Target, a domain of unknown function from Anaerocolumna: MKEEIGFKELEKNIETTIYEGILKLGYNPDEALSIYYDLDLLNYLLQKDFIHNIQCLDHLQEFITYVNPRLYNIDILLEKGRFKFTVPKEGIAYIYKENQNNNFLTELIKLVKTHNFTLEDVLAVFGHYSNEFVCEEMNNSEFQYVIYFKDSNIDKFKYCFSFDEMGGYYHRLLDYSFNRIMEE

Starting minibinder: NLMGMLQLALDVLEFLNEEEFTPYIKELRELIKELRKAKGDEKKKKEIKKRLVKILKEAIDIIENPEDGEEDEDSPDAKQGKRGAELLKEILKQ

Structure prediction before any mutation:
């Protein structure tokens, strides 16, 4: 039960990360894709406190079985202290197809690709999907704002933005260890 | 145009997420900041473009010429890198 919650969180992070890549760079049906996680991010997502990478890698063998019906036979390797997740082309195809109706993320990434978007543009995208979202101004050097829905059933990620006179930057914070940044 | 080129290069390298690209990612972020401050300064824009071209050529070289222990050309990593290199080459042609 607790392990299944962590596995769902990790699977969703993988799906969102890959789908953002597809939206930004284009879909190629003949390719597997690899993404990387560090131990701190995996502990956060899995709700674990592994100290050693090999303990986490052993636990992730159960995750491979858990996602097989959807992502097929993913491969997880430890490379230079990072966990490399390789999703086969069949799993990539599942992610692409499953997210065709993810209108929020599609609309958001379409906006951020313009590179000339404003905070108001971002808030409008969130507002299309809920009146109850949070926009917090942050006091750190990595980003200016974090925006997320109060209702995690709509979308559970926190989206980070920085702006200057010419436009904005977007970062999905979970890839960059949001909790670690907030504790600094 | 130049801003779009910088931002696409950054998107590609961040997605590939190889350790060797970390200094290039940092430099691209600096170039974007410099370009935003360089409104109307064509000399600065030319300098920024030269630095972008250098980054693109070096990143492409890293992708296409892996060190000893080269992976299988058909591996997922090799195919992902080739697509990344193709996108970077498209930027370089501009």
């Amino acid at each position: 039960m607790k392990e299944e919650i962590g596995f769902k969180e990790l699977e969703k992070n993988i799906e969102t990360t890959i789908y953002e890549g597809i939206l930004k760079l284009g879909y190629n049906p003949d390719e597997a894709l690899s993404i990387y996680y560090d131990l701190d991010l995996l502990n956060y997502l899995l709700q674990k406190d592994f100290i050693h990478n090999i303990q986490c890698l052993d636990h992730l063998q159960e995750f491979i079985t858990y996602v097989n019906p959807r992502l097929y036979n993913i491969d997880i390797l430890l490379e230079k202290g990072r966990f490399k997740f390789t999703v086969p082309k069949e799993g990539i195809a599942y992610i692409y197809k499953e997210n065709q109706n993810n209108n929020f993320l599609t609309e958001l990434i379409k906006l951020v690709k313009t590179h000339n978007f404003t905070l108001e543009d971002v808030l409008a995208v969130f507002g299309h999907y809920s009146n109850e979202f949070v926009c917090e101004e942050m006091n750190n050097s990595e980003f200016q704002y974090v925006i997320y829905f109060k209702d995690s059933n709509i979308d559970k990620f926190k989206y980070c933005f920085s702006f200057d006179e010419m436009g904005g930057y977007y970062h999905r914070l979970l890839d960059y260890s949001f909790n670690r940044i907030m504790e600094e | 145009n130049l801003m779009g080129m910088l931002q696409l290069a950054l998107d590609v390298l961040e997605f590939l997420n190889e350790e060797e690209f970390t200094p290039y990612i940092k430099e691209l972020r600096e170039l974007i900041k410099e370009l935003r401050k360089a409104k109307g300064d064509e000399k600065k824009k030319k300098e920024i473009k030269k630095r972008l071209v250098k980054i693109l050529k070096e990143a492409i070289d890293i992708i296409e010429n892996p060190e000893d222990g080269e992976e299988d050309e058909d591996s997922p990593d090799a195919k992902q890198g080739k697509r990344g290199a193709e996108l970077l080459k498209e930027i370089l042609k501009q």

The site spanned a target helix carrying G21, K24 and L25, a strand running from L33 to Y36, and nearby residues including R82, K84, H115, M166 and Y169. The binder met it mainly through helices 1 and 4, with further contacts from helix 2 and a loop. All structures and binding effects described here were predicted by computation, not measured. Each mutant was compared with the parent sequence, the best design up to that point.

## Mutant 1

Q7->Y + D11->Y made computed binding go down. In binder helix 1, Q7 had rested against target H115 and D11 against target K24. The mutant could not be placed reliably, so crowding by the aromatic rings was only a possible explanation.

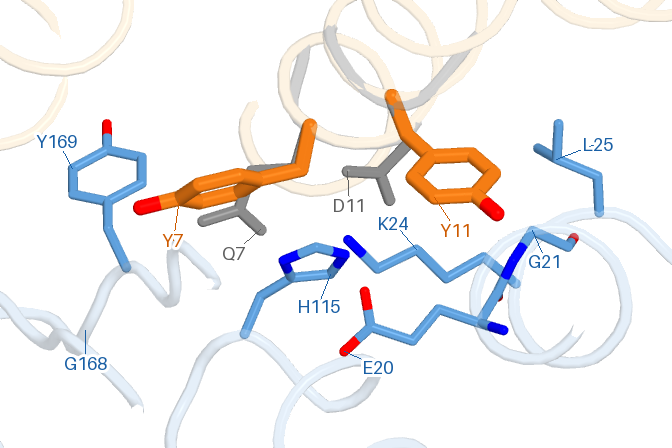
Q7->Y + D11->Y overlaid on the parent's pose near target K24 and H115, with old side chains gray, new ones orange and target residues blue. Dashes in these pictures mark polar contacts in a single prediction; the description keeps to bonds found in a majority of the models.

## Mutant 2

F15->V + Q80->Y was inferior by the score. Binder F15 had lain against target G21, L25 and L33, while Q80 in helix 4 hydrogen-bonded to the backbone of target S34. No dependable complex emerged. Valine may have underfilled the hydrophobic patch, or tyrosine may have lacked the geometry for that bond.

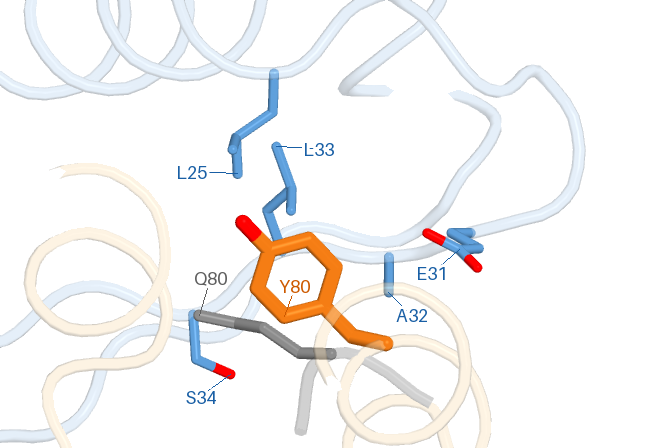
Q80->Y beside target L25, L33 and S34.

## Mutant 3

With E14->M + F15->L, computed binding went down and the binder's position became uncertain. Binder E14 had no stable partner to lose, which cast suspicion on position 15. Leucine, although hydrophobic, lacks the flat ring that had covered target G21, L25 and L33.

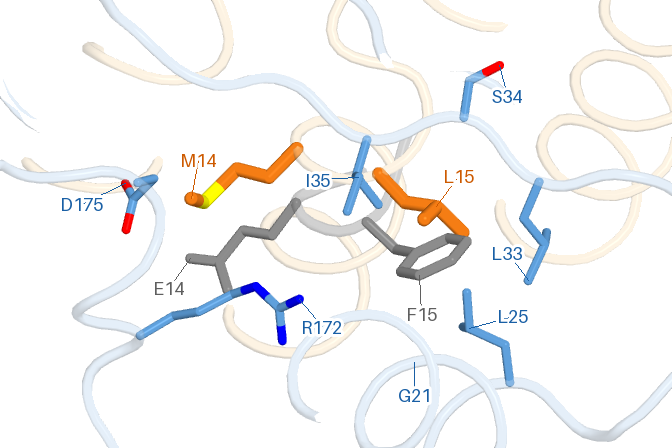
E14->M + F15->L near target G21, L25 and L33.

## Mutant 4

D11->F + R83->Q was inferior to the parent sequence by the score, with no trustworthy binding mode. Phenylalanine removed a negative charge beside target K24. Glutamine shortened a helix 4 side chain that had hydrogen-bonded to the backbone of target L25 and G26. Either change could have been responsible.

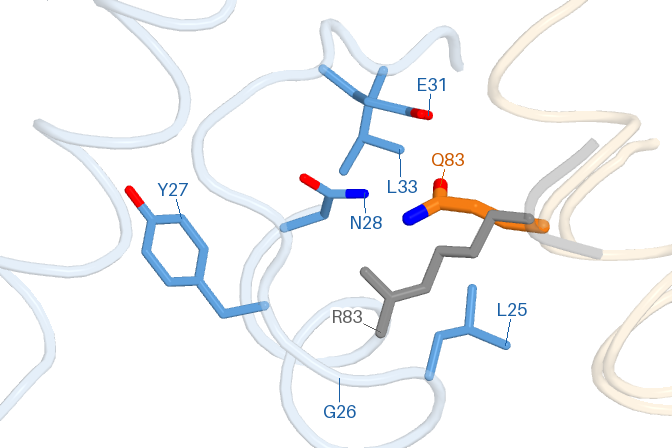
R83->Q near target L25, G26 and E31.

## Mutant 5

Computed binding went down for N17->K + R29->T. Binder N17, in a loop, had leaned on target Y36 and made a backbone hydrogen bond to target R82, whereas binder R29 only grazed target Y169 and H171. The complex was unresolved, but lysine may have been repelled by the positive R82.

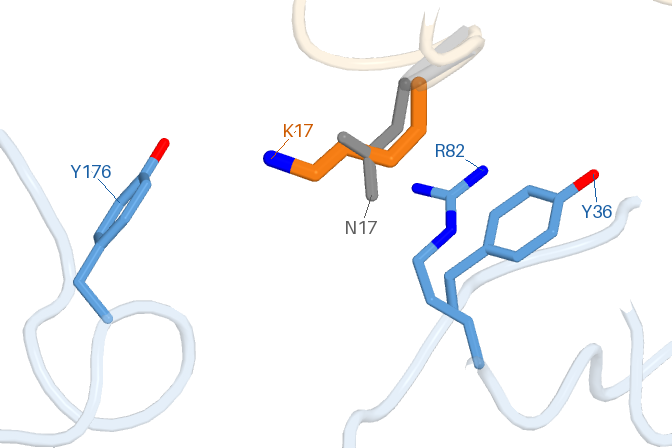
N17->K overlaid on the parent's pose beside target Y36 and R82.

## Mutant 6

E14->H + D77->P proved inferior by the score and yielded no reliable structure of the complex. Binder E14 had lacked a steady contact, but D77 had a hydrogen bond to target S34 and a salt bridge to target K84. Proline can supply neither and might also have distorted helix 4.

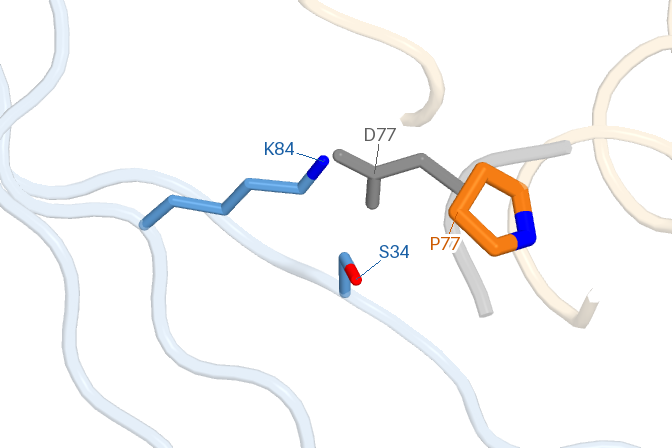
D77->P beside target S34 and K84.

## Mutant 7

I32->L + R83->M left computed binding about level, and the parent sequence was kept. Leucine in binder helix 2 gained contact with target Y169, while methionine gave up arginine's backbone hydrogen bonds and only brushed target L25. Either gain and loss cancelled, or neither mattered much.

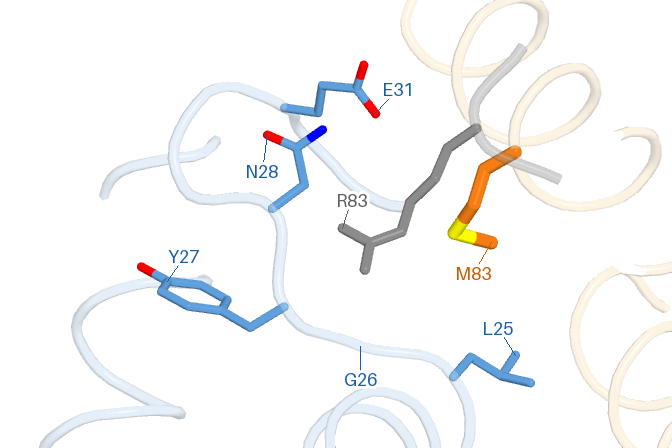
R83->M near target L25 and G26.

## Mutant 8

T22->F + K39->G made computed binding go up, and both mutations entered the parent sequence. In binder helix 2, T22 had made no lasting contact, whereas phenylalanine settled against target R82. Glycine lost lysine's contact with target M166. Aromatic rings pair well with arginine, making F22 the plausible contributor, although it was not tested alone.

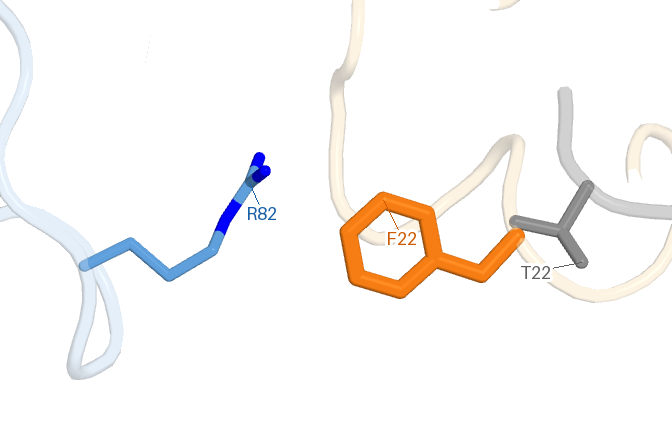
T22->F beside target R82.

## Mutant 9

D11->E + E19->R was far inferior by the score, and the binder had no well-defined placement. Binder D11 had by then formed a salt bridge with target K24, which the longer glutamate may have fitted poorly. Alternatively, arginine may have been repelled by target K80 and R82, which binder E19 had lightly touched.

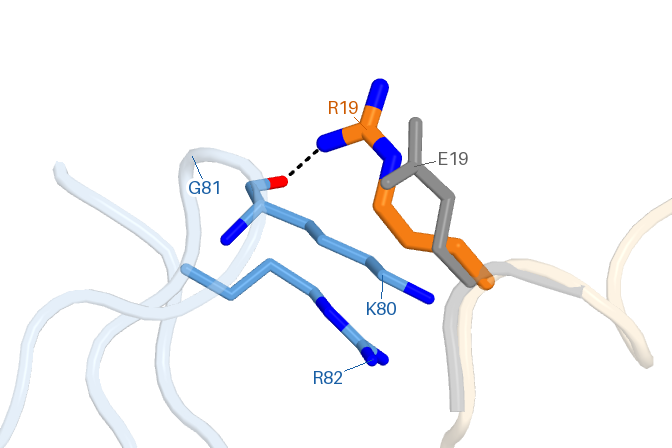
E19->R near target K80 and R82.

## Mutant 10

For R29->N + R36->W, computed binding went down sharply, leaving no credible complex. In helix 2 of the parent sequence, R29 had no steady partner, but R36 lay against target S162 and formed a salt bridge with target D164. Bulky, uncharged tryptophan was probably a poor match for this acidic region.

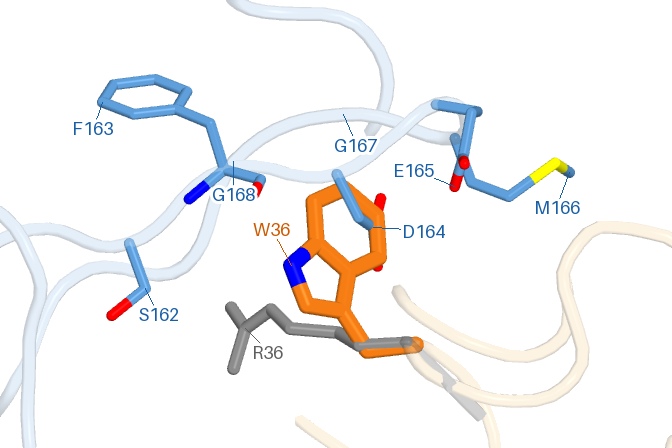
R36->W overlaid on the parent's pose near target S162, D164 and E165.

## Mutant 11

By the score, F15->Y + R29->E was far inferior, and its docking was uncertain. Tyrosine added a hydroxyl to the binder ring that had covered target G21, L25 and L33, where burying a polar group could be costly. The charge reversal at binder position 29 broke no stable contact but could not be excluded as a cause.

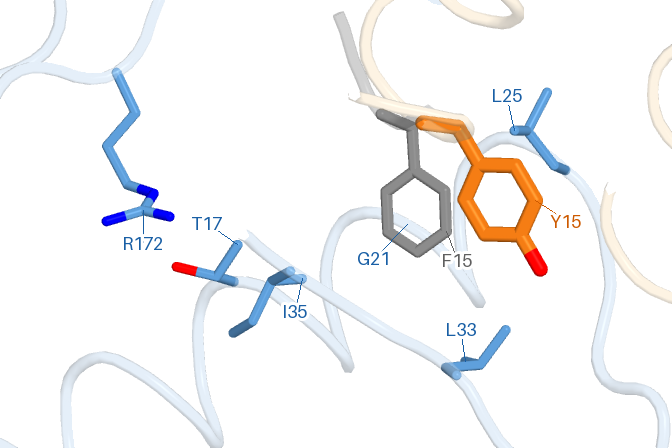
F15->Y near target G21, L25 and L33.

## Mutant 12

L8->Q + R83->K made computed binding go up greatly, and this mutant became the parent sequence. Binder L8 had scarcely reached target L25, whereas glutamine lay against target H115. At position 83, arginine's hydrogen bond to the target L25 backbone gave way to lysine resting on target Y27.

Elsewhere, binder M3 met target Y169, binder R36 met target Q144, and binder R29 formed a salt bridge with target E142. The benefit may therefore have come from a better fit across the whole interface.

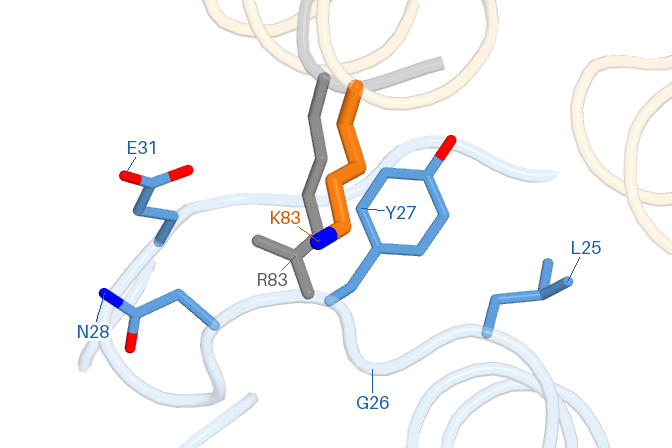
R83->K near target L25 and Y27.

## Mutant 13

E18->L + L35->N was superior by the score and was carried forward. Binder loop residue E18 had hydrogen-bonded to target Y36 but sat near the like charge of target E79. Leucine removed both interactions and only skimmed target Y36 and R82.

In helix 2, asparagine turned leucine's nonpolar contact with target D164 into a hydrogen bond. Binder K45 also gained a salt bridge to D164, and binder Q8 a hydrogen bond to target H115. Both mutations plausibly suited the target's acidic residues better.

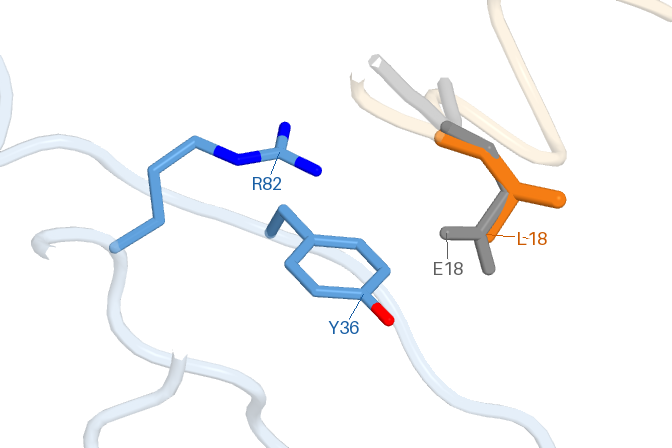
E18->L beside target Y36 and R82.

## Mutant 14

Computed binding went down with L16->F + R36->P. Binder position 16 stayed marginal, with phenylalanine just reaching target Y36. Binder R36 had hydrogen-bonded to the backbone of target N140 and S141, whereas proline made only faint contacts around target Q144 and D164. Losing those bonds, and perhaps straining helix 2, seemed the likelier cause.

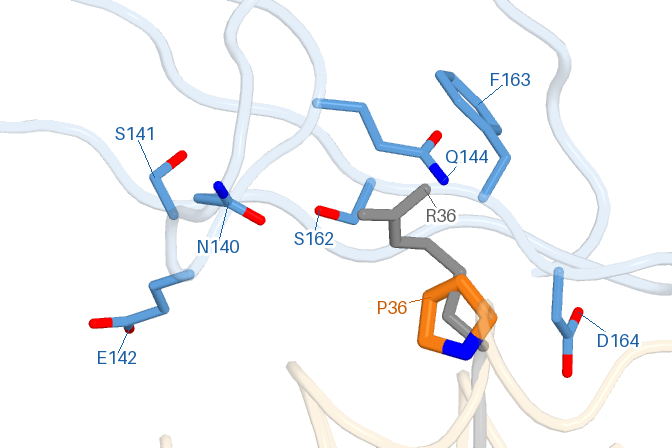
R36->P near target N140, S141 and D164.

## Mutant 15

F15->Y + G39->K was far inferior by the score. Binder Y15 kept contact with target L25 and L33 but lost G21 and Y27, while the restored lysine reached target E165. Binder Q80 also parted from target Y27, and binder Q7 from target Y170. As in mutant 11, the hydroxyl may have unsettled the ring's fit.

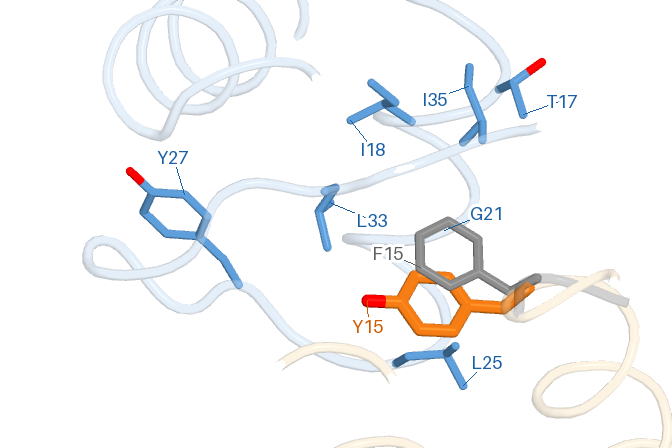
F15->Y among target G21, L25, Y27 and L33.

## Mutant 16

After Q8->N + K33->R, computed binding went down steeply. Binder Q8 had hydrogen-bonded to target H115, and binder K33 had lain against target S141 and E142. Neither replacement held a steady contact, and binder N1 and Q7 lost their links to target H115 and Y170, respectively. Side-chain length and shape appeared to matter even when the chemistry was conserved.

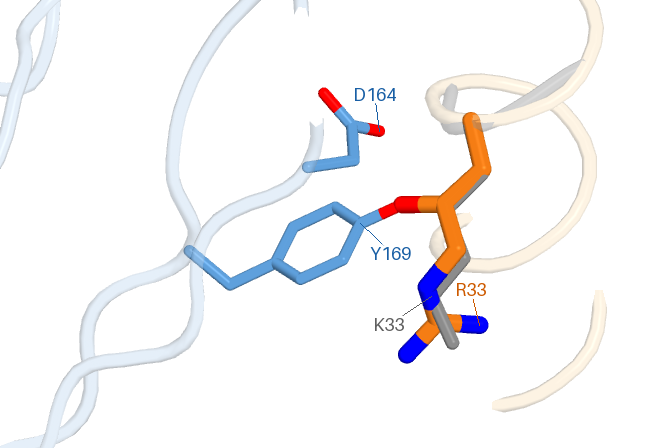
K33->R, with the old binder overlaid on the new pose, near target D164 and Y169.

## Mutant 17

N1->T + V12->L came out far inferior by the score. Threonine at the binder's N-terminus still touched target M166 but lost the hydrogen bond to the target H115 backbone. Leucine in helix 1 made fuller contact with target L25 than valine had. The binder shifted, however, separating its M3, L10 and F15 from target D164, Y169 and Y27, respectively. The larger leucine may have levered the helix aside.

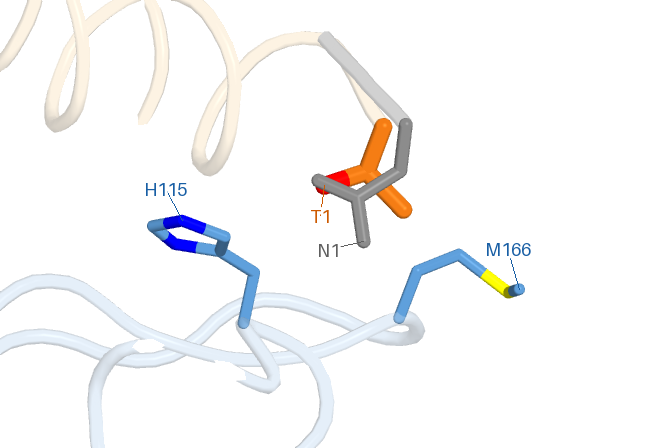
N1->T near target H115 and M166.

## The final design and the target's preferences

Mutant 13 was the best overall, carrying L8->Q + E18->L + T22->F + L35->N + K39->G + R83->K. It was far superior to the starting design by the score, and its interface was predicted with confidence.

Final sequence: NLMGMLQQALDVLEFLNLEEFFPYIKELRELIKENRKAGGDEKKKKEIKKRLVKILKEAIDIIENPEDGEEDEDSPDAKQGKKGAELLKEILKQ

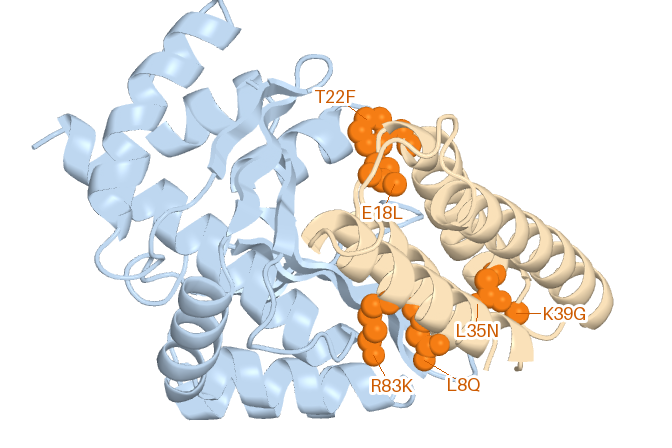
The final complex, with the target pale blue, the binder pale orange and side chains changed from the start as orange spheres.

The predictions favored a hydrophobic anchor surrounded by well-fitted polar contacts, although paired mutations left individual contributions uncertain. Binder position 15 was best served by phenylalanine on target G21, L25, Y27 and L33. Further packing came from binder F22 on target R82, binder K83 on target Y27, and binder M3, L10 and I32 around target Y169.

Among polar contacts, the predictions favored binder aspartates at 11 and 77 facing target K24 and K84, and amides at 1 and 8 for target H115, at 7 for Y170, at 17 for Y36 and at 80 for S34. The target's acidic region from E142 to E165 suited binder R29, K33, N35, R36 and K45.

Changes to avoid, on these predictions, included smaller or hydroxylated residues at binder position 15, aromatics at 11 and proline at 36 or 77. Like charges near target E79 or R82 and extra bulk at binder position 12 were also suspect.